Student: The target is a bacterial ABM domain-containing protein.

Target sequence: MMFGTIARYQLKPGHSDTFIKEMSGFEDNPPEGWLYHTVFRSTKDPNEIWLSVVFESEDVYRKNANSPEMDRDYKKMLEHLEGEPEWHDGHVIHEAMRKQPAKRS

Starting minibinder: MVRLSKLTEEEARELMKLALRELAERMGPAAGERAREQAGGDPDEAGYFAAHKFLVQMRPDIERLVREHPESELARRLAELEAR

All structures and outcomes here are computed predictions, unconfirmed by experiment.

The first variant makes the binder edits Q38->E and Q57->R. Q38, in helix 2, grazes target R62 and D89, while Q57, in helix 3, rests on target W87. By your best estimate, does this strengthen, weaken or preserve binding?

Tutor: Strengthens, by this estimate, so it becomes the current lead. R57 lies against target W87 and D89 and hydrogen-bonds to the W87 backbone, while E38 makes a backbone hydrogen bond with target R62. Arginine plausibly suits this aromatic and acidic patch, though either edit could be responsible.

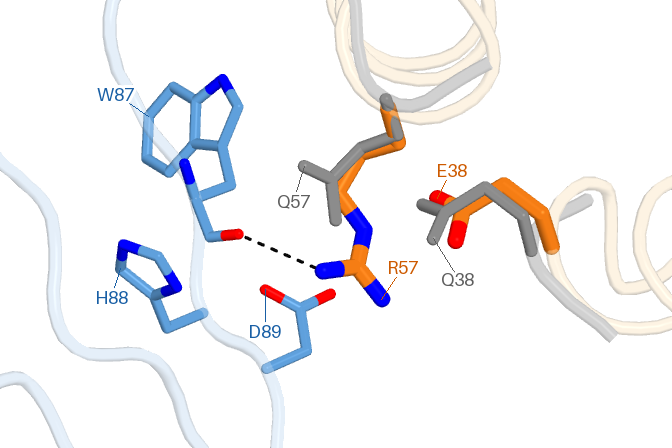
Q57->R and Q38->E, with old side chains in gray, new ones in orange, and target W87, H88 and D89 in blue. The close-ups each come from a single predicted structure, whose polar contacts are dashed; only those that persist from model to model count as bonds in the text.

Student: In helix 2, A39 brushes target R62. In helix 3, K53 hydrogen-bonds to target Y61, leans on W87 and forms a salt bridge with D89. Would A39->E with K53->D likely compromise the binder's hold?

Tutor: Yes, likely severely, and no reliable bound arrangement emerges. Reversing the charge beside target D89 probably turns attraction into repulsion, although E39 may contribute.

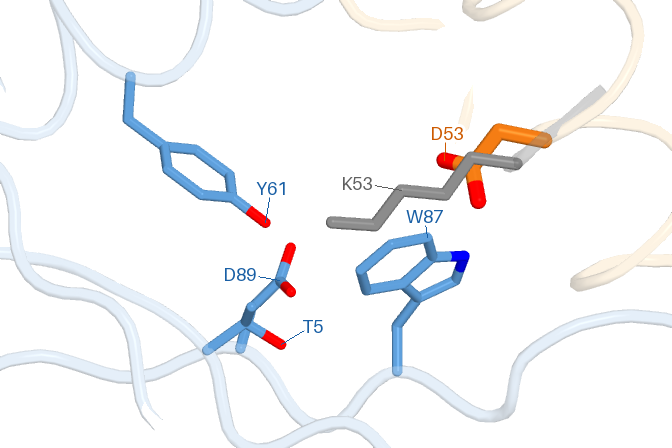
K53->D with target T5, Y61, W87 and D89.

Student: Loop residue A46 skims target N66. Y48, in helix 3, nestles against target D71, Y74, K75 and L78, with a backbone hydrogen bond to D71. Do A46->L and Y48->R compromise binding relative to the current lead?

Tutor: Yes, they compromise predicted binding. L46 settles against target N66, but R48 keeps only the backbone bond. Losing the tyrosine's packing along the target helix probably outweighs the leucine's gain.

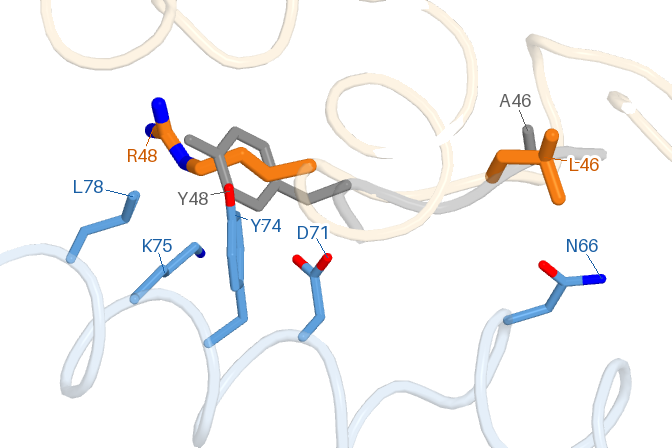
Y48->R and A46->L with target N66, D71, Y74, K75 and L78.

Student: Next along helix 3, F49 sits among target A65, M70, Y74 and W87 and has a backbone hydrogen bond to D71. How is binding affected by Y48->R with F49->V?

Tutor: Very negatively, in the prediction, which cannot place the binder with confidence. Valine is probably too short to fill that hydrophobic pocket, compounding the loss of the neighbouring tyrosine.

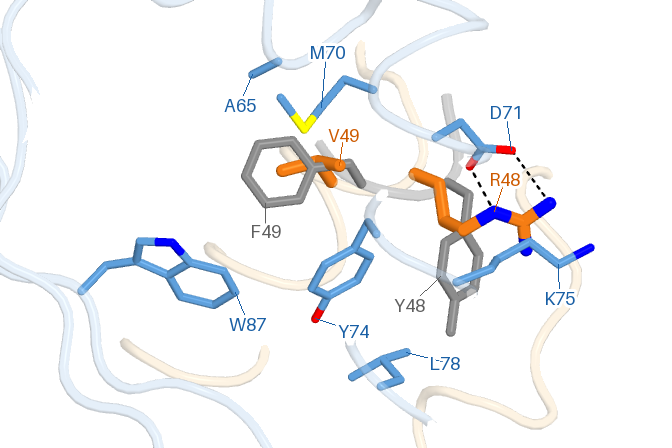
Y48->R and F49->V with target A65, M70, Y74, L78 and W87.

Student: E38->Q reverts the residue with a backbone bond to target R62, and Y48->W enlarges the ring lying along the target helix. Would you estimate stronger, weaker or unchanged binding?

Tutor: Weaker, by this estimate. W48 keeps the tyrosine's partners, but Q38 hardly reaches target R62. Binder R57 gains a salt bridge to target D89, while L4 loses a backbone bond to target E84 and V56 leaves target W87. The bulkier ring may shift the binder, but its effect is not isolated.

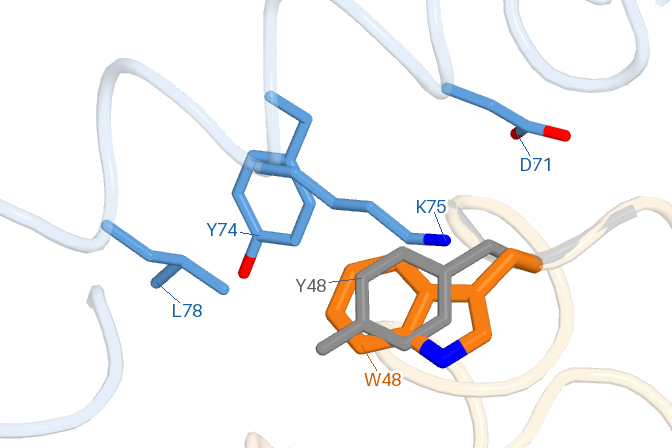
Y48->W with target D71, Y74, K75 and L78.

Student: Would A39->K, near target R62, and K53->L, replacing the lysine that meets target Y61, W87 and D89, likely loosen the hold?

Tutor: Yes, probably by a lot, leaving no dependable picture of the complex. Leucine offers neither the hydrogen bond nor the salt bridge, suggesting that hydrophobic bulk is insufficient here. Both variants at 53 also change 39, however.

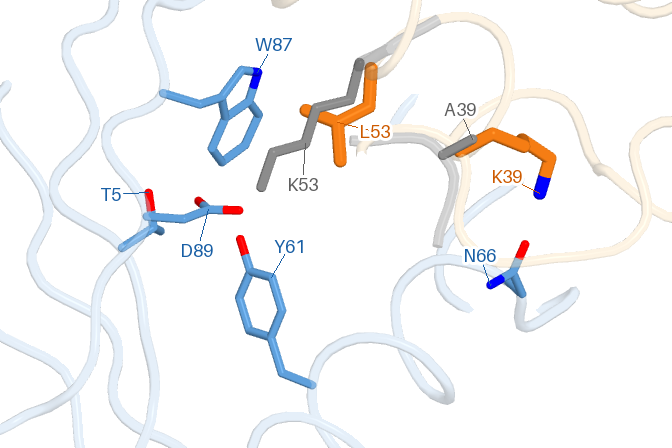
K53->L and A39->K with target Y61, N66, W87 and D89.

Student: In helix 3, V56 rests against target E84 and W87, and Y48 still covers target D71, Y74, K75 and L78. Do Y48->V and V56->K compromise binding compared with the current lead?

Tutor: No, they are a predicted improvement, and both carry forward. K56 forms a salt bridge with target E84, hydrogen-bonds to the P85 backbone and lies against W87. V48 retains the backbone bond and contact with target Y74 and K75. Binder E9 gains a salt bridge to target K75 and A39 a backbone bond to target N66, while E37 and E38 lose theirs to target R62. The lysine may be compensating for the smaller residue at 48.

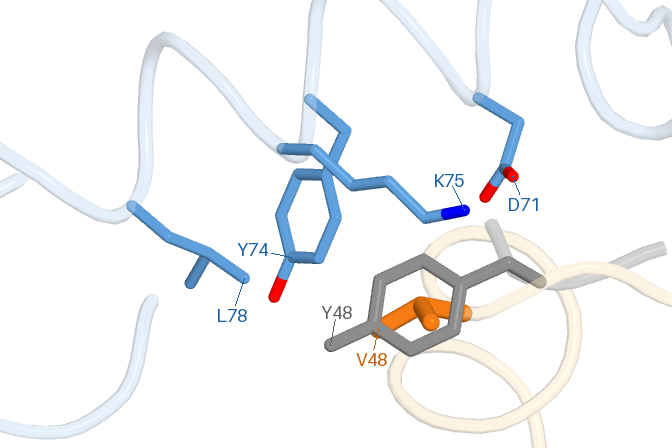
Y48->V with target D71, Y74, K75 and L78.

Student: In the binder's loops, L4 touches target E84 and makes a backbone bond with it, while G47 grazes target D71. How is binding affected by L4->N with G47->D?

Tutor: Very negatively, as modelled, with no trustworthy placement. Aspartate may be repelled by target D71 or strain a loop that needs glycine, and asparagine gives up leucine's nonpolar surface.

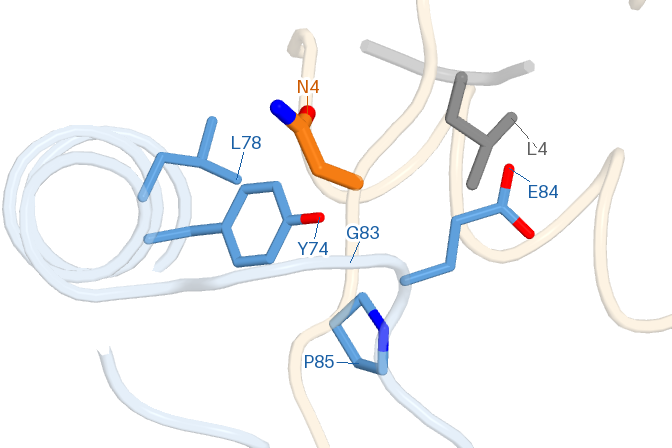
L4->N, laid onto the earlier design's pose, with target Y74, L78, G83, E84 and P85.

Student: Next come L4->I, beside target E84, E45->K, at a loop position without steady target contact, and V48->Y, where valine meets target Y74 and K75. What is your best estimate for binding?

Tutor: It strengthens, by this estimate, and this variant becomes the current lead. Y48 again covers target D71 and L78, I4 keeps the leucine's contacts, and K45 only brushes target N66. Binder S5 now touches target L78 and hydrogen-bonds with E84. Fuller packing plausibly outweighs the loss of the binder's E9 salt bridge and its A39 and H52 hydrogen bonds, though no single edit can take the credit.

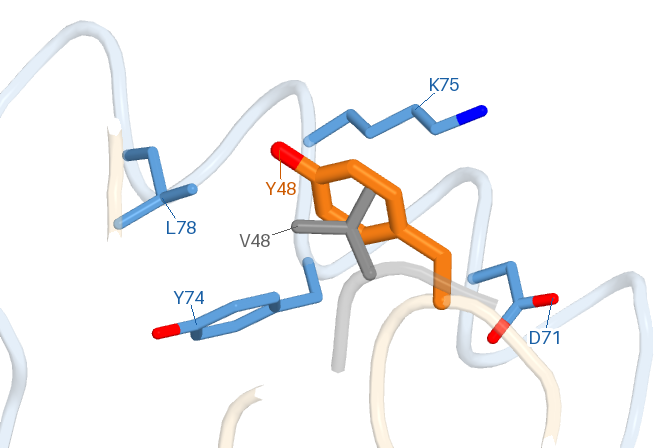
V48->Y with target D71, Y74, K75 and L78.

Student: Would I4->L, against target E84, with Y48->W, on the target helix around Y74, likely compromise the hold?

Tutor: Yes, likely by a wide margin. Both new residues keep the same partners, and F49 gains contact with target D71, but binder S5 loses its packing against target L78 and E84 and a hydrogen bond to E84. Altered side-chain shapes may dislodge that loop.

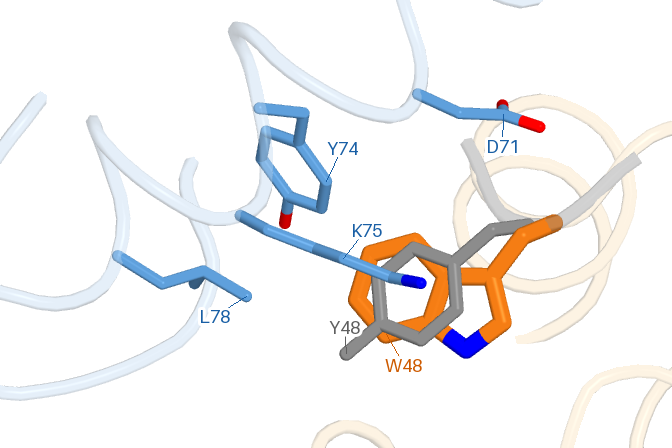
Y48->W with target D71, Y74, K75 and L78.

Student: K56 now lies against target E84 and W87 and hydrogen-bonds to the E84 and P85 backbones. M58, also in helix 3, has no steady target contact. Do K56->R and M58->H compromise binding relative to the current lead?

Tutor: Yes, predicted binding suffers greatly. R56 keeps the packing but trades those hydrogen bonds for a salt bridge to target E86, and binder S5 loses a hydrogen bond to target E84. Lysine may fit the backbone carbonyls better, although H58, still without a partner, could act indirectly.

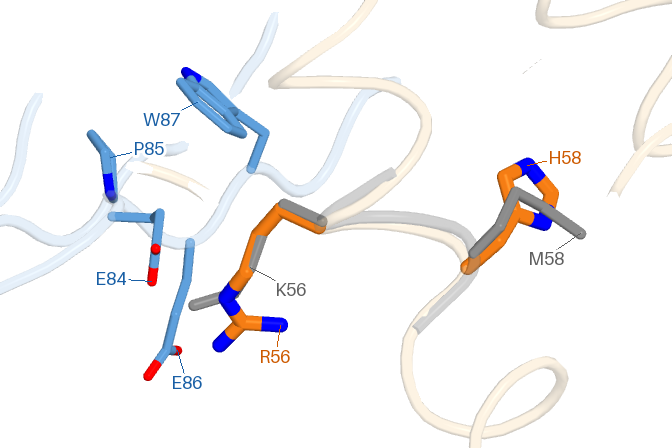
K56->R and M58->H with target E84, P85, E86 and W87.

Student: How is binding affected by Y48->W, F49->A and K56->V, which change the rings around target Y74 and the lysine bonded to target E84 and P85?

Tutor: Very negatively, by prediction, and the binder finds no convincing position. Alanine would leave the phenylalanine's pocket largely empty, and valine cannot replace lysine's hydrogen bonds, but the three effects cannot be separated.

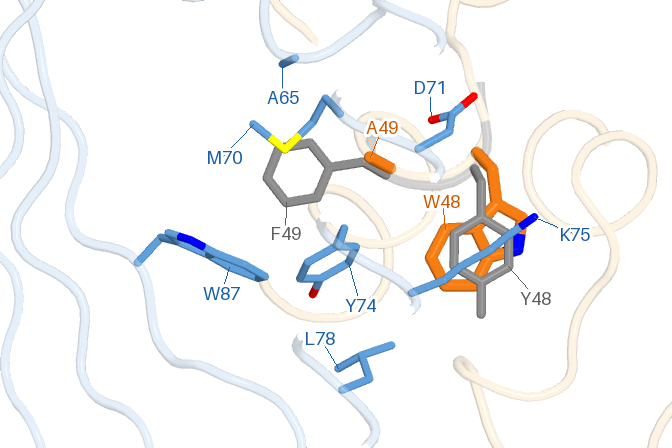
F49->A and Y48->W with target A65, M70, Y74, L78 and W87.

Student: Take I4->L with K56->V, where both existing residues contact target E84. Would you expect them to strengthen, weaken or preserve binding?

Tutor: Weaken, by this estimate. L4 keeps its contacts, and V56 touches target E84 and W87 without hydrogen bonding. Binder H52 gains contacts with target Y74, L78 and E84, but S5 loses the same ones as in the other I4->L variant. That hints that isoleucine helps position the loop.

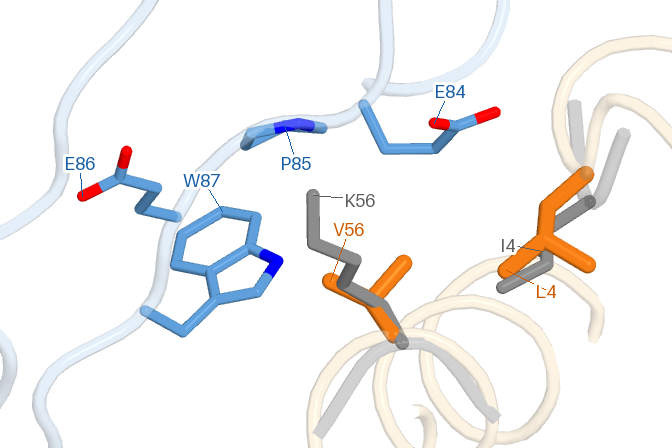
K56->V and I4->L with target E84, P85, E86 and W87.

Student: Loop residue G40 only just reaches target R62. Would G40->S with Y48->N, removing the ring that spans target D71 to L78, likely compromise the hold?

Tutor: Yes, it likely would. S40 meets target R62 and hydrogen-bonds to N66, while N48 keeps only the contacts valine had. Binder E9 and H52 regain polar contacts, but I4 and S5 lose hydrogen bonds to target E84, and S5 swaps target L78 for G83. Reduced coverage around target L78 may be the cost.

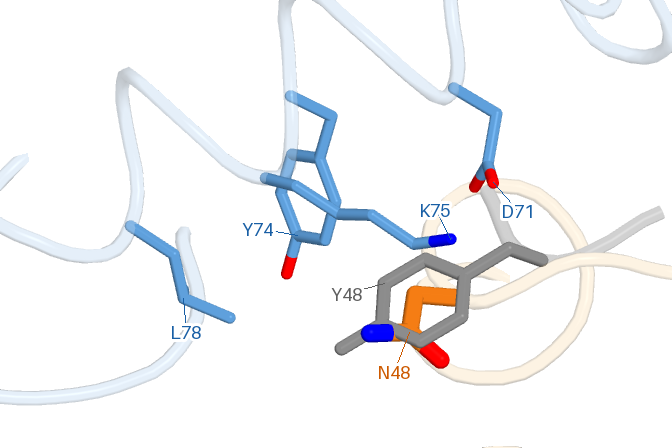
Y48->N with target D71, Y74, K75 and L78.

Student: Neither M16, in helix 1, nor the binder's own L78, in helix 4, steadily touches the target. Do M16->F and L78->I compromise binding against the current lead?

Tutor: Yes, heavily, in the prediction. Neither new residue engages the target, and binder K56 loses its bond to the target P85 backbone. The contacts do not explain so large a drop; disturbed packing within the binder is one possibility.

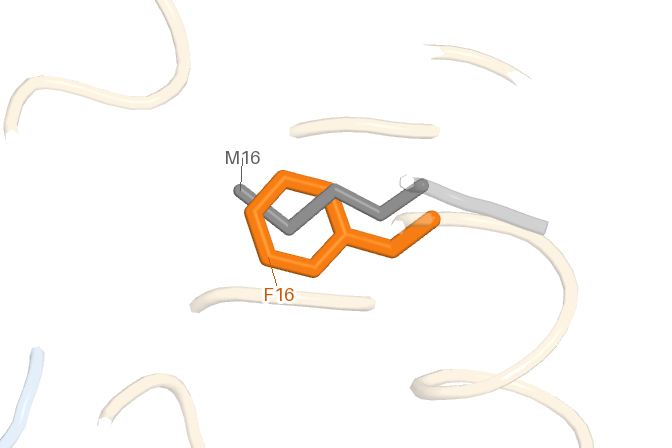
M16->F, with no target residue close enough to be drawn.

Student: How is binding affected by I4->Y, A46->S and F49->H? The old residues respectively contact target E84, skim N66 and fill the pocket beside W87.

Tutor: Very negatively, as computed. Y4 loses the backbone bond and scarcely meets target E84, and S46 remains peripheral. H49 hydrogen-bonds to the target A65 backbone and keeps most of the phenylalanine's partners, but loses W87. A smaller, more polar ring probably suits this pocket less well, and tyrosine may be too bulky at 4.

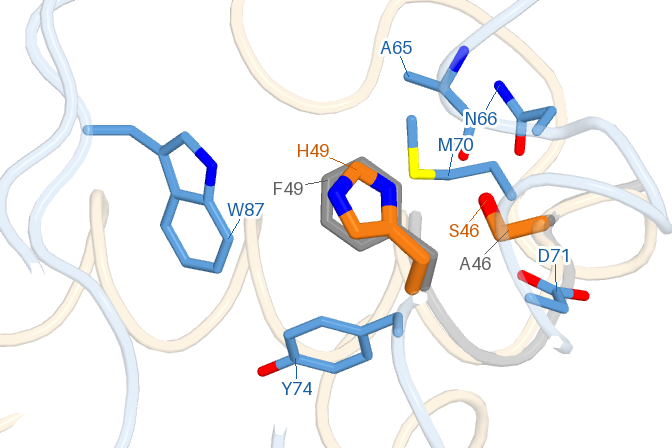
F49->H and A46->S with target A65, N66, M70, Y74 and W87.

Student: I4, E38 and R57 make hydrogen bonds with target E84, R62 and W87, respectively. What is your estimate for I4->E, E38->R and R57->P together?

Tutor: Much weaker binding, by this estimate, with no credible bound structure. E4 would face the negative target E84, and R38 the positive target R62. Proline removes the arginine's reach and may distort helix 3. Any of these could be responsible.

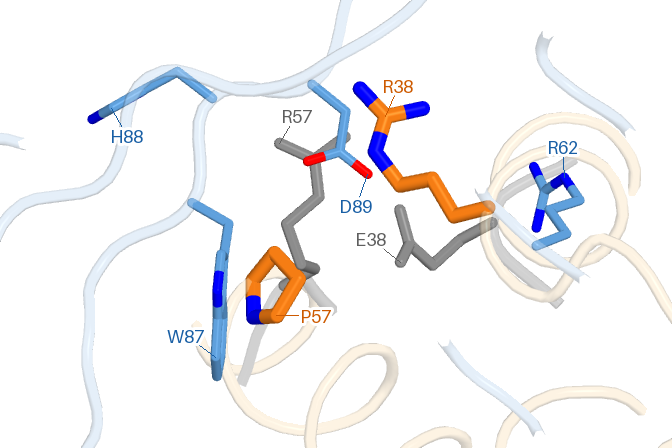
R57->P and E38->R, laid onto the earlier design's pose, with target R62, W87, H88 and D89.

Student: A46 and G47 lightly touch target N66, G47 also grazes D71, and F49 occupies the hydrophobic pocket. Would A46->P, G47->Q and F49->Y likely compromise the hold?

Tutor: Yes, likely drastically, and the binder's position becomes uncertain. Adding proline and removing glycine may restrict the turn into helix 3, while the pocket may lack room for a hydroxyl.

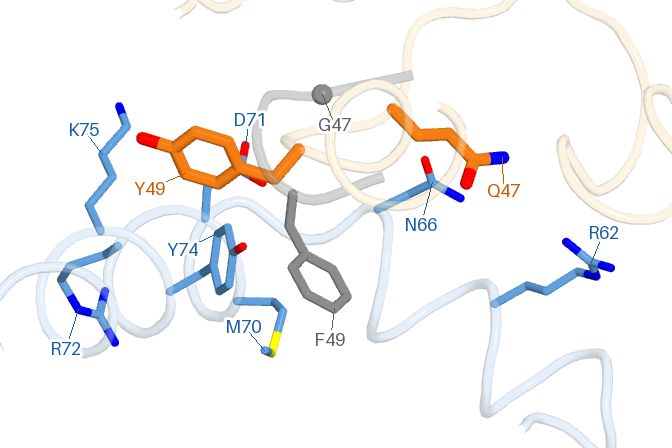
F49->Y and G47->Q, laid onto the earlier design's pose, with target N66, M70, D71 and Y74.

Student: Which design comes out best overall?

Tutor: The current lead, which carries L4->I, Q38->E, E45->K, V56->K and Q57->R, with Y48 restored. Its predicted binding is far better than the starting design's, and its interface is modelled with confidence.

Final sequence: MVRISKLTEEEARELMKLALRELAERMGPAAGERAREEAGGDPDKAGYFAAHKFLKRMRPDIERLVREHPESELARRLAELEAR

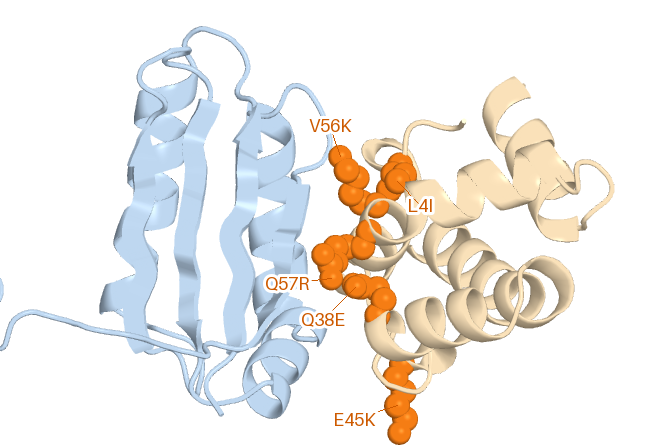
The whole final complex, with the target in pale blue, the binder in pale orange and side chains that differ from the start as orange spheres.

Student: What does this target want from a binder?

Tutor: The predictions favor an interface carried by helix 3, with aromatic residues at one end and positive ones at the other. Phenylalanine at 49 fills the pocket of target A65, M70, Y74 and W87. Tyrosine at 48 covers the target helix from D71 to L78, although valine is tolerated in a variant that also introduces K56.

Further along, they favor lysine at 53 for target Y61 and D89, lysine at 56 for the target E84 and P85 backbones, and arginine at 57 for the target W87 backbone. These long side chains all lie against W87 while their tips make polar bonds. Outside the helix, isoleucine at 4 and serine at 5 engage target E84, and E37 and E38 make backbone bonds with target R62.

The predictions disfavor replacing F49, K53 or G47, putting tryptophan, arginine or asparagine at 48, and introducing proline in or just before helix 3. Even conservative edits away from the interface can be costly. Since every variant combines edits, each preference for a single position remains an inference.